Designing a nanobody against an AraC-family regulator from Aquitalea

The surface this binder covers has two characters. One part is formed by strands near the start of the target chain, along with a neighbouring loop, and is mostly greasy, with a few polar groups at its edge. The other is formed by helices, where small side chains sit among positively charged ones and a single acidic residue stands nearby in a loop. The target is a transcriptional regulator of the AraC family from Aquitalea, and the sequence shown may be only one of its domains. The binder is a nanobody, a single antibody domain that makes contact mainly through three loops, CDR1 to CDR3. Structures and outcomes alike are computed: a structure prediction model, not a laboratory assay, supplies every verdict below.

Target sequence: MIFLRTPLLELAGIQATAAGFPKHTHDEYVISANLGGLEEVWLDGRRFEVRPDMLTVYAPGAVQASRSLSGEDWQCLSLYVAPAAFPSYFDCPPPDLPSLLQRPDLAAALRQLAVQDASLREEAIIALLARLPRQGAAAANSASHRGSVLLQRVQQQLLDDLSQPLTLDALAQQAGITPAHLVRSFHQACGLPPLAWQMQQRMAEARRRLRAGEAIIAVALATGFADQAHFSKAFSRFCGMTPGRYRQINF

Starting binder sequence: QVQLQESGGGLVQAGGSLRLSCAASGTVTSDDTMGWYRQAPGKERELVAGIGSGNFTLYADSVKGRFTISRDNAKNTVYLQMNSLKPEDTAVYYCAVSKEIGNWGVGDYDYWGQGTQVTVSS

The predicted pose of the binder on its target:
Amino acid sequence: MIFLRTPLLELAGIQATAAGFPKHTHDEYVISANLGGLEEVWLDGRRFEVRPDMLTVYAPGAVQASRSLSGEDWQCLSLYVAPAAFPSYFDCPPPDLPSLLQRPDLAAALRQLAVQDASLREEAIIALLARLPRQGAAAANSASHRGSVLLQRVQQQLLDDLSQPLTLDALAQQAGITPAHLVRSFHQACGLPPLAWQMQQRMAEARRRLRAGEAIIAVALATGFADQAHFSKAFSRFCGMTPGRYRQINF
Amino acid sequence: QVQLQESGGGLVQAGGSLRLSCAASGTVTSDDTMGWYRQAPGKERELVAGIGSGNFTLYADSVKGRFTISRDNAKNTVYLQMNSLKPEDTAVYYCAVSKEIGNWGVGDYDYWGQGTQVTVSS
Repeated sequence: MIFLRTPLLELAGIQATAAGFPKHTHDEYVISANLGGLEEVWLDGRRFEVRPDMLTVYAPGAVQASRSLSGEDWQCLSLYVAPAAFPSYFDCPPPDLPSLLQRPDLAAALRQLAVQDASLREEAIIALLARLPRQGAAAANSASHRGSVLLQRVQQQLLDDLSQPLTLDALAQQAGITPAHLVRSFHQACGLPPLAWQMQQRMAEARRRLRAGEAIIAVALATGFADQAHFSKAFSRFCGMTPGRYRQINF
Repeated sequence: QVQLQESGGGLVQAGGSLRLSCAASGTVTSDDTMGWYRQAPGKERELVAGIGSGNFTLYADSVKGRFTISRDNAKNTVYLQMNSLKPEDTAVYYCAVSKEIGNWGVGDYDYWGQGTQVTVSS
């Protein structure tokens, strides 16, 4: 099952049989979290036991195989990352990453991508990739004062016209920083990534207009949706009911 | 061009079981994503279970181990077997279909059923 496919990223749900996967390779990084069970992974002559609270990382070209240790079929979410994603999103070469991470928080974050609004998955993936530990890298201090002024400008851009949602690439380019820097800095300052934060503002505005009795199609256009059908899907996702029902109940 | 018809809802005592069915008509294939959502009064609509291409399944944490989604592609029908029902499972259950890539997020489903009421008494 495919949740996202771009030139740089693919997120897929995989149903595996207990026999697992024979020896194979990928041209991408493969980052995986299991939904249950106990997996044995063979990777370049080493063996690991993998639980659902772990994240596995397969480097491009690494020879890998796996099987179920429980004898049962299992499912996983796998994120395929082209090596070109790192210079594109982070302005860095493809990194050396640890193969196995005992990180329940990262495993949960990867699984959450499947239930997230599809328009927000790319920025969430960038945030996840930024949290992967780099081998041999030292932490660097950052100056936050100039970053605060920049982030206030990005917030203002996101608020200036809720009827035209901006792309992550456009925001990062206008701010003169990488998409990864924007996502991290904005999340630190605002508690959400940029497009997720704007979606909250768009839904808050939609609720205000529906309470005021505005026509659903007018609310959809004012909050950046192409039509009423797309708006109704998003509104139901974020608010738990249709726009029509919300207007009827909460005016 | 997809029409969805849910059935199998009703009243059941806590600890009981129900099986919901969703018959799809029109152009539905095994590559499409089908799911069950539920909405209690005053609550947000939430994913209960979904089934996608390759029979990949996803469950809400609140129903894992109690509910099972399955699909009969020959009948264009998705099922939700609900076991060990609790009063908090009381809701209108909606069947949904998406033909777009990336779709277990709320808002990506193009086609919805009218819903079937499930009521779990204590």

Residues are numbered sequentially along each chain, not by an antibody scheme. In the starting design, binder F56 in CDR2 lies against target M1, F3, G13, I14, L35, Q75 and L77, while T57 hydrogen-bonds to Q75. From CDR1, T33 rests on M1. In CDR3, I101 covers I2, W104 covers M1 and F3, V106 sits against R237, and D110 forms a salt bridge with K233. Each design below edits the running best, which at first is this starting binder.

The first design makes one edit, G52A, in CDR2. G52 has only a slight contact with target M1, and the edit adds a single methyl group. The model flags predicted affinity as down, so the running best is unchanged. No reliable pose comes with the variant, so its contacts cannot be read. One possible reason is that this tight spot has no room for even a small side chain.

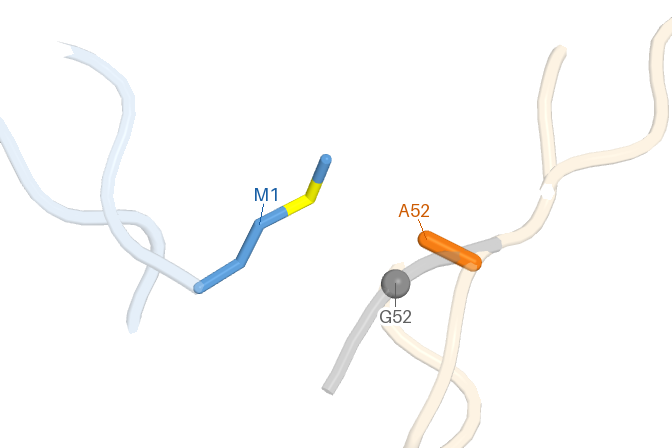
Close-up of G52A beside target M1, with the old side chain in gray, the new one in orange and the target residue in blue. These views use one predicted model apiece and draw its polar contacts as dashes; a bond that most other predictions lack is treated as absent in the text.

The next design pairs F56H in CDR2 with G105F in CDR3. F56 is the broad aromatic contact described above; G105 only grazes target V115 and R237. The variant is predicted to bind less strongly, and neither edit is kept. The model gives no dependable placement for either new residue. Histidine is aromatic but smaller and more polar than phenylalanine, which may suit the greasy strands poorly, though G105F could share the blame.

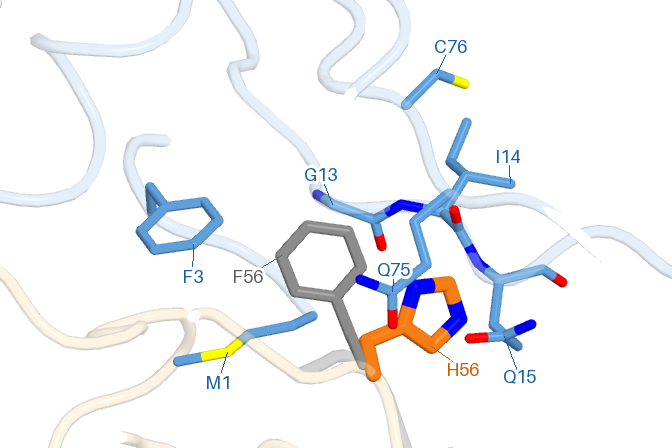
Close-up of F56H, laid onto the earlier design's pose, near target M1, F3, G13, I14, Q15, Q75 and C76.

F56H returns in the following design, now with T33L in CDR1. T33 rests on target M1, and leucine offers that methionine a larger, greasier partner. The binder bearing both edits is predicted to stick to the target worse than the running best, which stays in place. Again the pose is too uncertain to show what the new side chains touch. Histidine's polarity remains a plausible cause, since F56H is common to both designs, but T33L is not tested alone.

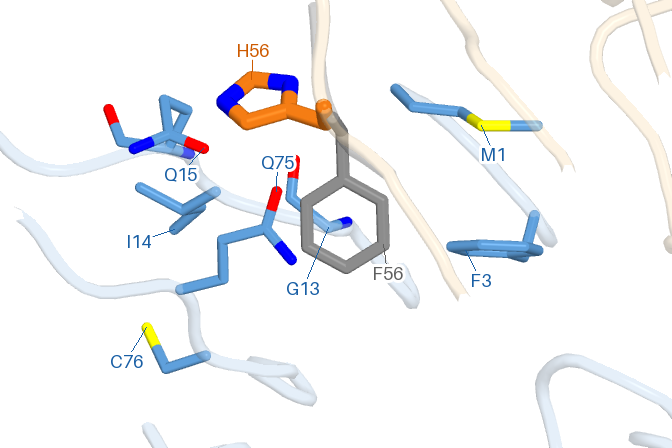
Close-up of F56H, laid onto the earlier design's pose, near target M1, F3, G13, I14, Q15, Q75 and C76.

Another design combines F56G with L58P, both in CDR2. The first removes the aromatic ring altogether; the second replaces a leucine that lightly touches target L35, A114 and V115. Under these edits, affinity for the target is predicted to go down, and the running best stands. There is no trustworthy pose to compare. Glycine has no side chain with which to cover the greasy strands, a likely part of the loss, although proline's stiffness may also matter.

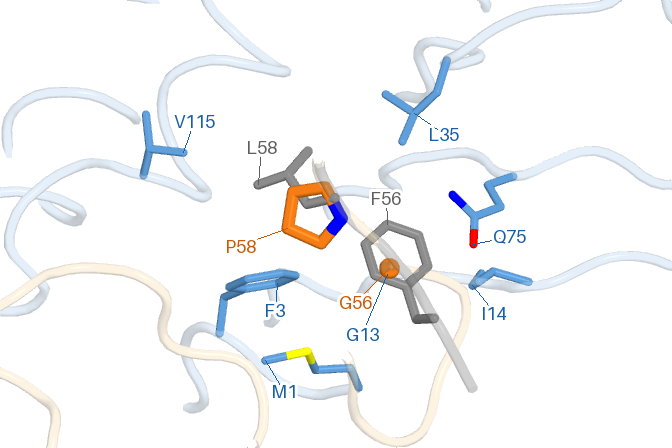
Close-up of F56G and L58P, laid onto the earlier design's pose, near target M1, F3, G13, I14, L35, Q75 and V115.

Attention moves to CDR3 with the single edit G107Q. G107 makes only slight contact with target K233 and R237, on the helical side. Predicted affinity is flagged as up, and G107Q is carried forward. Q107 now lies against K233, S236 and R237, and the backbone of S53 gains a hydrogen bond with the backbone of M1. The likely reason is that glutamine supplies a long, polar, uncharged side chain where glycine had none, and does so without adding positive charge beside K233 and R237.

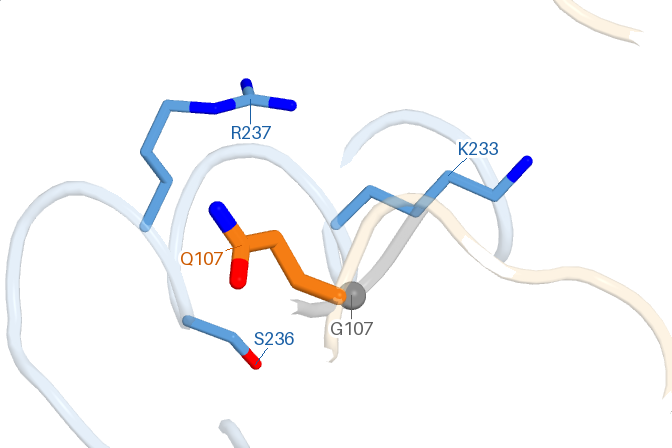
Close-up of G107Q near target K233, S236 and R237, with the old binder laid onto the new pose.

On this background, a design joins I101G to W104F, both in CDR3. I101 covers target I2, and W104 covers M1 and F3. The variant is predicted to bind about as strongly as the running best, so it is not adopted. G101 has no steady contact, but F104 still covers M1 and F3 and its backbone pairs with that of A114. Elsewhere, K64, E100 and N103 gain hydrogen bonds, while S53 loses two to M1 and Q107 leaves K233. Gains and losses may roughly cancel.

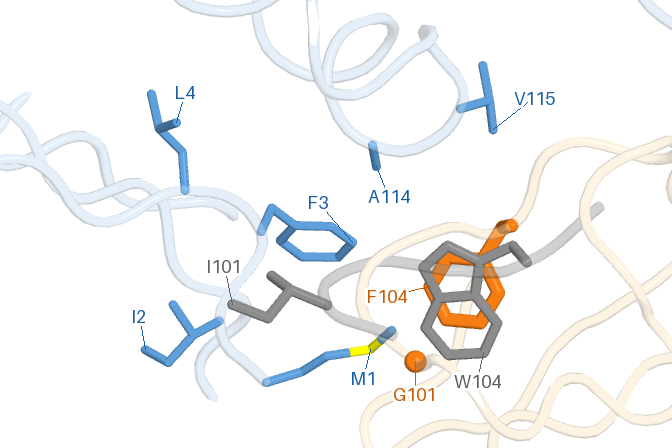
Close-up of I101G and W104F near target M1, I2, F3, L4, A114 and V115.

I101G appears again, this time with N103G. I101 still covers target I2 in the running best, while N103 has no steady contact. The binder bearing this pair is predicted to stick to the target far better than the running best, and both edits are carried forward. The whole pose shifts. G103 sits lightly by M1, F3, A114 and R121; L47 reaches V115, F56 adds C76, and the side chain of Q39 bonds to the backbone of S236. The hydrogen bonds of S53 to M1 and a salt bridge from E100 to K233 disappear. Glycine's flexibility may let CDR3 settle closer, but the edits are not separated.

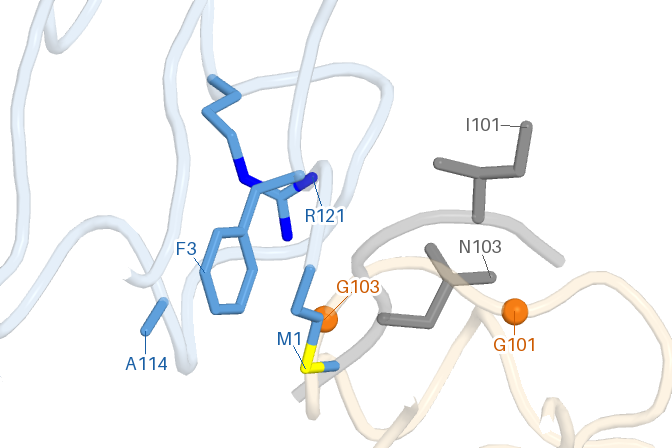
Close-up of I101G and N103G near target M1, F3, A114 and R121, with the old binder laid onto the new pose.

The next design changes G103R and Q107D together. In the new pose, G103 lies lightly near target M1, F3, A114 and R121, while Q107 rests on D117 and A234 and bonds to D117 through its backbone. Under these edits, predicted affinity goes down by a large margin, and neither is kept. The new side chains have no reliable placement. Charge offers a likely reason: the edits would put arginine near R121 and aspartate near D117, like beside like in both places.

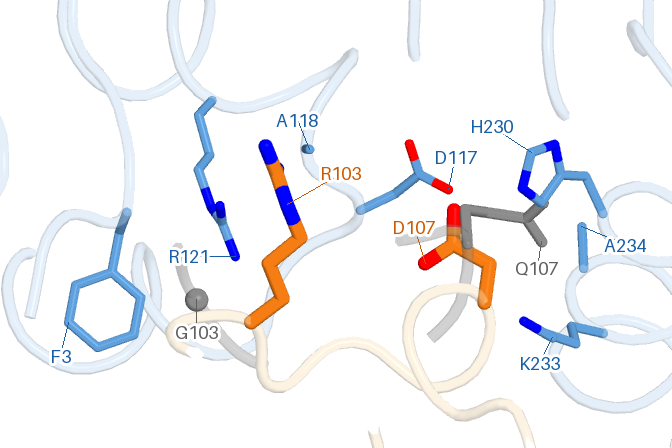
Close-up of G103R and Q107D near target F3, D117, A118, R121, H230, K233 and A234.

A further design pairs G54P in CDR2 with G105E in CDR3. G54 brushes target Q15, and G105 makes slight contact with A114, V115, Q116 and D117. Predicted affinity is flagged as sharply down, leaving the running best as it was. The variant's contacts cannot be read with confidence. Glutamate near the acidic D117 would be expected to repel it, while proline might stiffen CDR2; the result does not say which matters more.

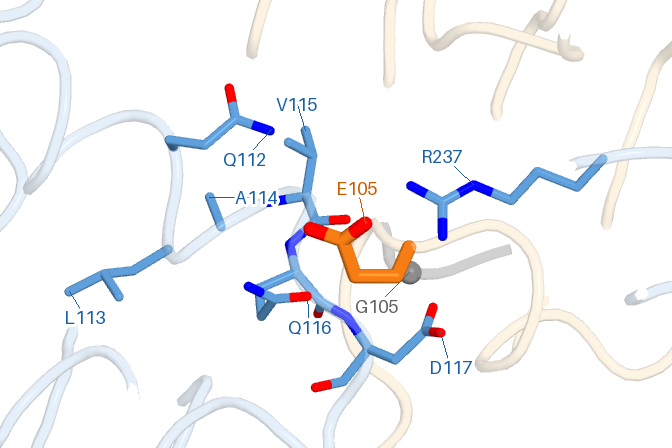
Close-up of G105E, laid onto the earlier design's pose, near target Q112, L113, A114, V115, Q116, D117 and R237.

Next come G102V and Y109V, again in CDR3. G102 lightly touches target M1, I2 and F3, and Y109 bonds to K233 through its backbone, not its ring. The variant is predicted to bind more strongly, and both edits join the running best. The backbone of V102 now bonds to R121, but V109 shows no steady contact and Q39 loses its bond to S236. With one bond gained and two lost, the contacts do not clearly explain the improvement.

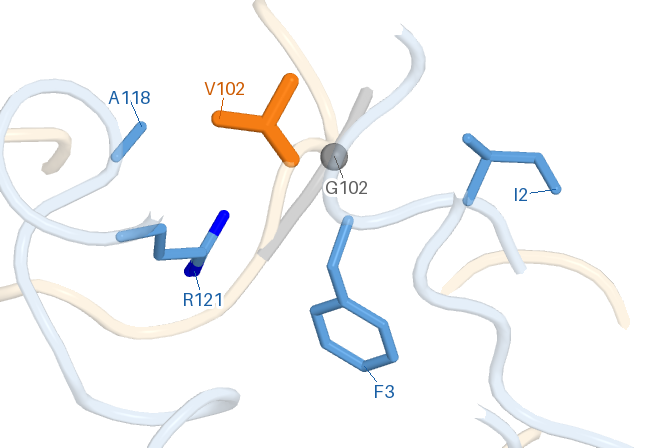
Close-up of G102V near target I2, F3, A118 and R121.

The following design makes the edits G105L and D108K. G105 lies lightly along target A114, V115, Q116, D117 and R121. D108 rests on A118, and its side chain bonds to that residue's backbone, despite having the like-charged D117 close by. The binder with both edits is predicted to stick to the target far worse than the running best, so neither is adopted. No dependable pose emerges. Lysine would ease the charge clash with D117, yet it also removes the acidic group that reached A118, which may cost more. Leucine's bulk at 105 could contribute too.

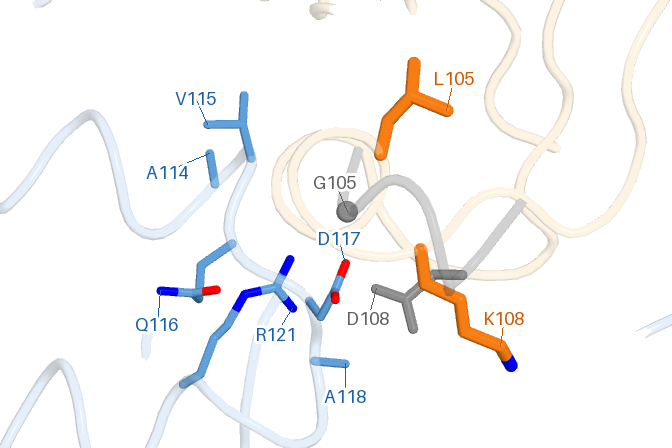
Close-up of G105L and D108K, laid onto the earlier design's pose, near target A114, V115, Q116, D117, A118 and R121.

Another design brings G103Q together with V106M. G103 keeps its light contacts with target M1, F3, A114 and R121; V106 lies against R237 and makes backbone bonds to D117 and R237. Under this pair, affinity is predicted to fall steeply, and the running best remains. The model cannot place either side chain confidently. The bulk of glutamine where glycine sat is one plausible cause, but V106M may be equally responsible.

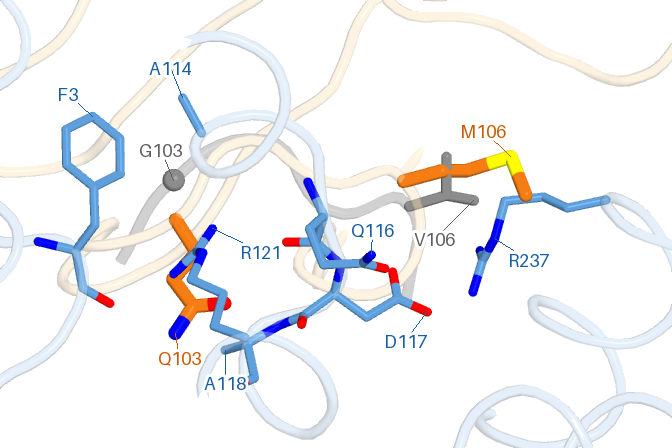
Close-up of G103Q and V106M, laid onto the earlier design's pose, near target F3, A114, Q116, D117, A118, R121 and R237.

V106 is edited again, this time alone, as V106Q. The old valine has the same contacts as before, with target R237 and D117. Predicted affinity is flagged as up, and V106Q is carried forward. Q106 still lies against R237 and keeps its backbone bond to D117, though the backbone bond to R237 is gone. A polar side chain probably suits the charged arginine better than a greasy one does.

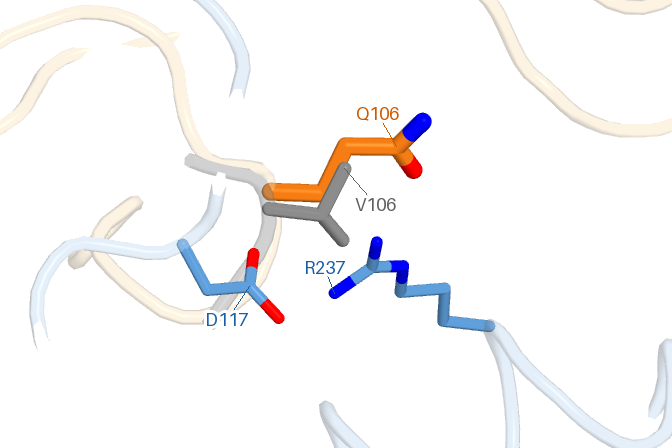
Close-up of V106Q near target D117 and R237.

A design with V102G and W104F comes next. V102 bonds to target R121 through its backbone. W104 now covers A114 and V115 as well as M1 and F3, and its backbone pairs with that of A114. The variant is predicted to bind far less strongly, and neither edit is kept. G102 retains its bond to R121, while F104 keeps M1, F3 and the backbone pairing but loses A114 and V115. T33, L47 and L58 also lose their packing on M1, V115 and L35. The smaller ring of phenylalanine may cover too little here; in the earlier W104F design, the tryptophan had not yet reached A114 and V115. V102G may still play a part.

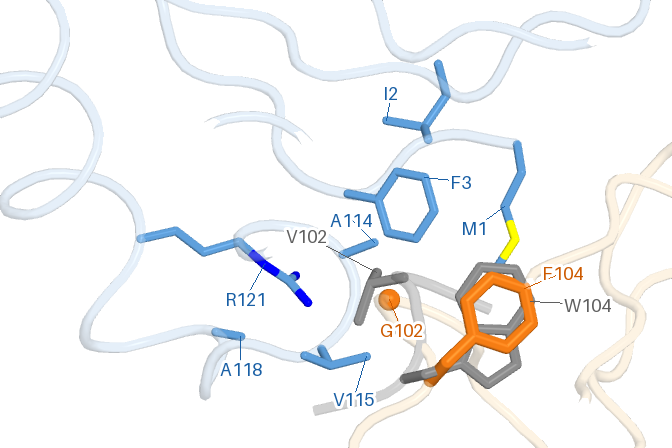
Close-up of V102G and W104F near target M1, I2, F3, A114, V115, A118 and R121.

The single edit S53I returns to CDR2. S53 lies against target M1, and isoleucine puts a larger, greasier side chain beside that methionine. The binder bearing S53I is predicted to stick to the target far worse than the running best, and the serine stays. I53 has only a slight contact with M1. The bulkier, branched side chain may fit poorly, but so small a change in contacts does not fully explain so large a drop.

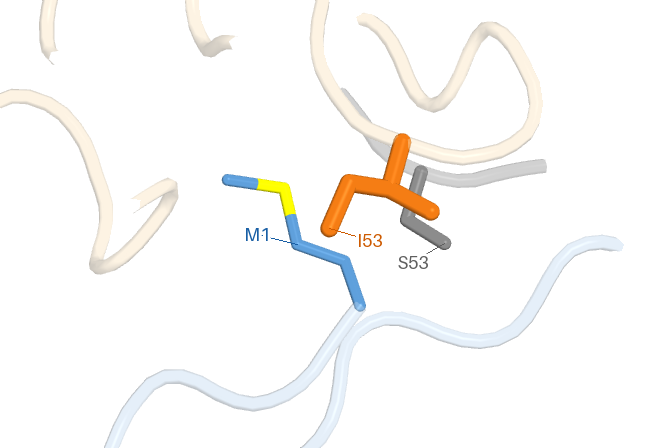
Close-up of S53I near target M1.

Two CDR3 positions change in the next design: G103N and Q107G. G103 sits lightly near target M1, F3, A114 and R121, and Q107 covers D117 and A234 while its backbone bonds to D117. Under these edits, predicted affinity goes down by a large margin, and the running best holds. The pose is too uncertain to interpret. Q107G discards the side chain that covered D117 and A234, which may account for some of the loss; G103N may account for the rest.

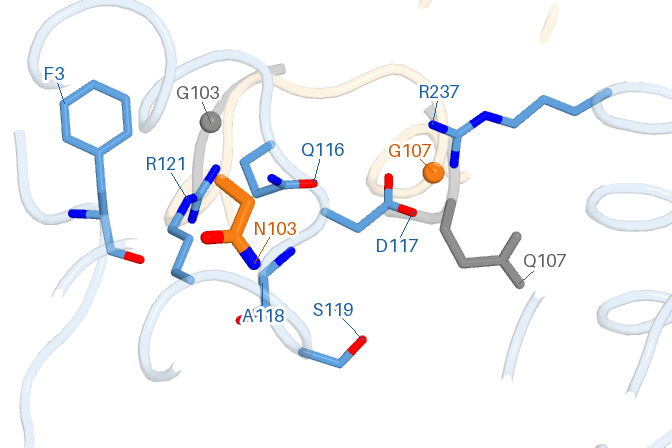
Close-up of G103N and Q107G, laid onto the earlier design's pose, near target F3, Q116, D117, A118, S119, R121 and R237.

A further design pairs Q107R with D108A. Q107 has the contacts just described, and D108 rests on target A118 with its side chain bonded to that residue's backbone. Predicted affinity is flagged as far down, so neither edit is adopted. Neither new residue has a trustworthy position. Alanine has no polar group to replace the aspartate's bond to A118, a likely source of loss, though the effect of Q107R cannot be separated from it.

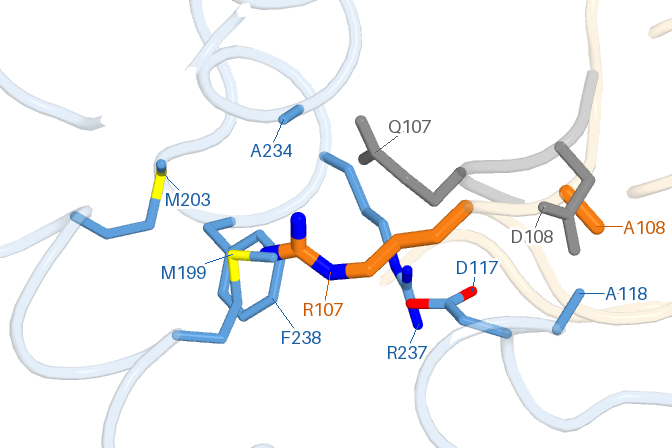
Close-up of Q107R and D108A, laid onto the earlier design's pose, near target D117, A118, M199, M203, A234, R237 and F238.

The overall best is therefore the design completed by V106Q. It carries I101G, G102V, N103G, V106Q, G107Q and Y109V, and is predicted to bind far better than the starting binder.

Final binder sequence: QVQLQESGGGLVQAGGSLRLSCAASGTVTSDDTMGWYRQAPGKERELVAGIGSGNFTLYADSVKGRFTISRDNAKNTVYLQMNSLKPEDTAVYYCAVSKEGVGWGQQDVDYWGQGTQVTVSS

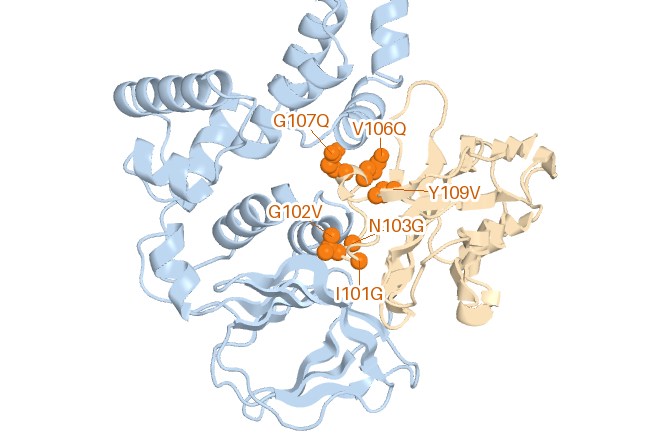
The whole final complex, with the target in pale blue, the binder in pale orange and the side chains that differ from the start shown as orange spheres.

What this target wants, as far as the predictions go, is a greasy, aromatic grip on its strands and a polar, carefully charged touch on its helices. On the strand side, they favor phenylalanine at position 56 against M1, F3, I14 and L77; histidine and glycine both fare worse there, though always alongside another edit. They lean toward tryptophan at 104 once it also reaches A114 and V115, though the loss with phenylalanine there came together with V102G. They favor a small serine at 53 beside M1, where isoleucine alone is costly. On the helical side, they favor glutamine at 106 near R237 and at 107 near D117 and A234, and aspartate at 108, whose side chain holds the backbone of A118; the losses at 107 and 108 all came from paired edits.

Glycine deserves equal care. G52A alone lowers the prediction, and every larger residue tried in place of glycine at 103 or 105 accompanies a loss, although each came with a partner edit. The predictions therefore favor leaving those positions small, avoiding added acid near D117 or added base near R121, and testing paired edits separately before assigning credit or blame.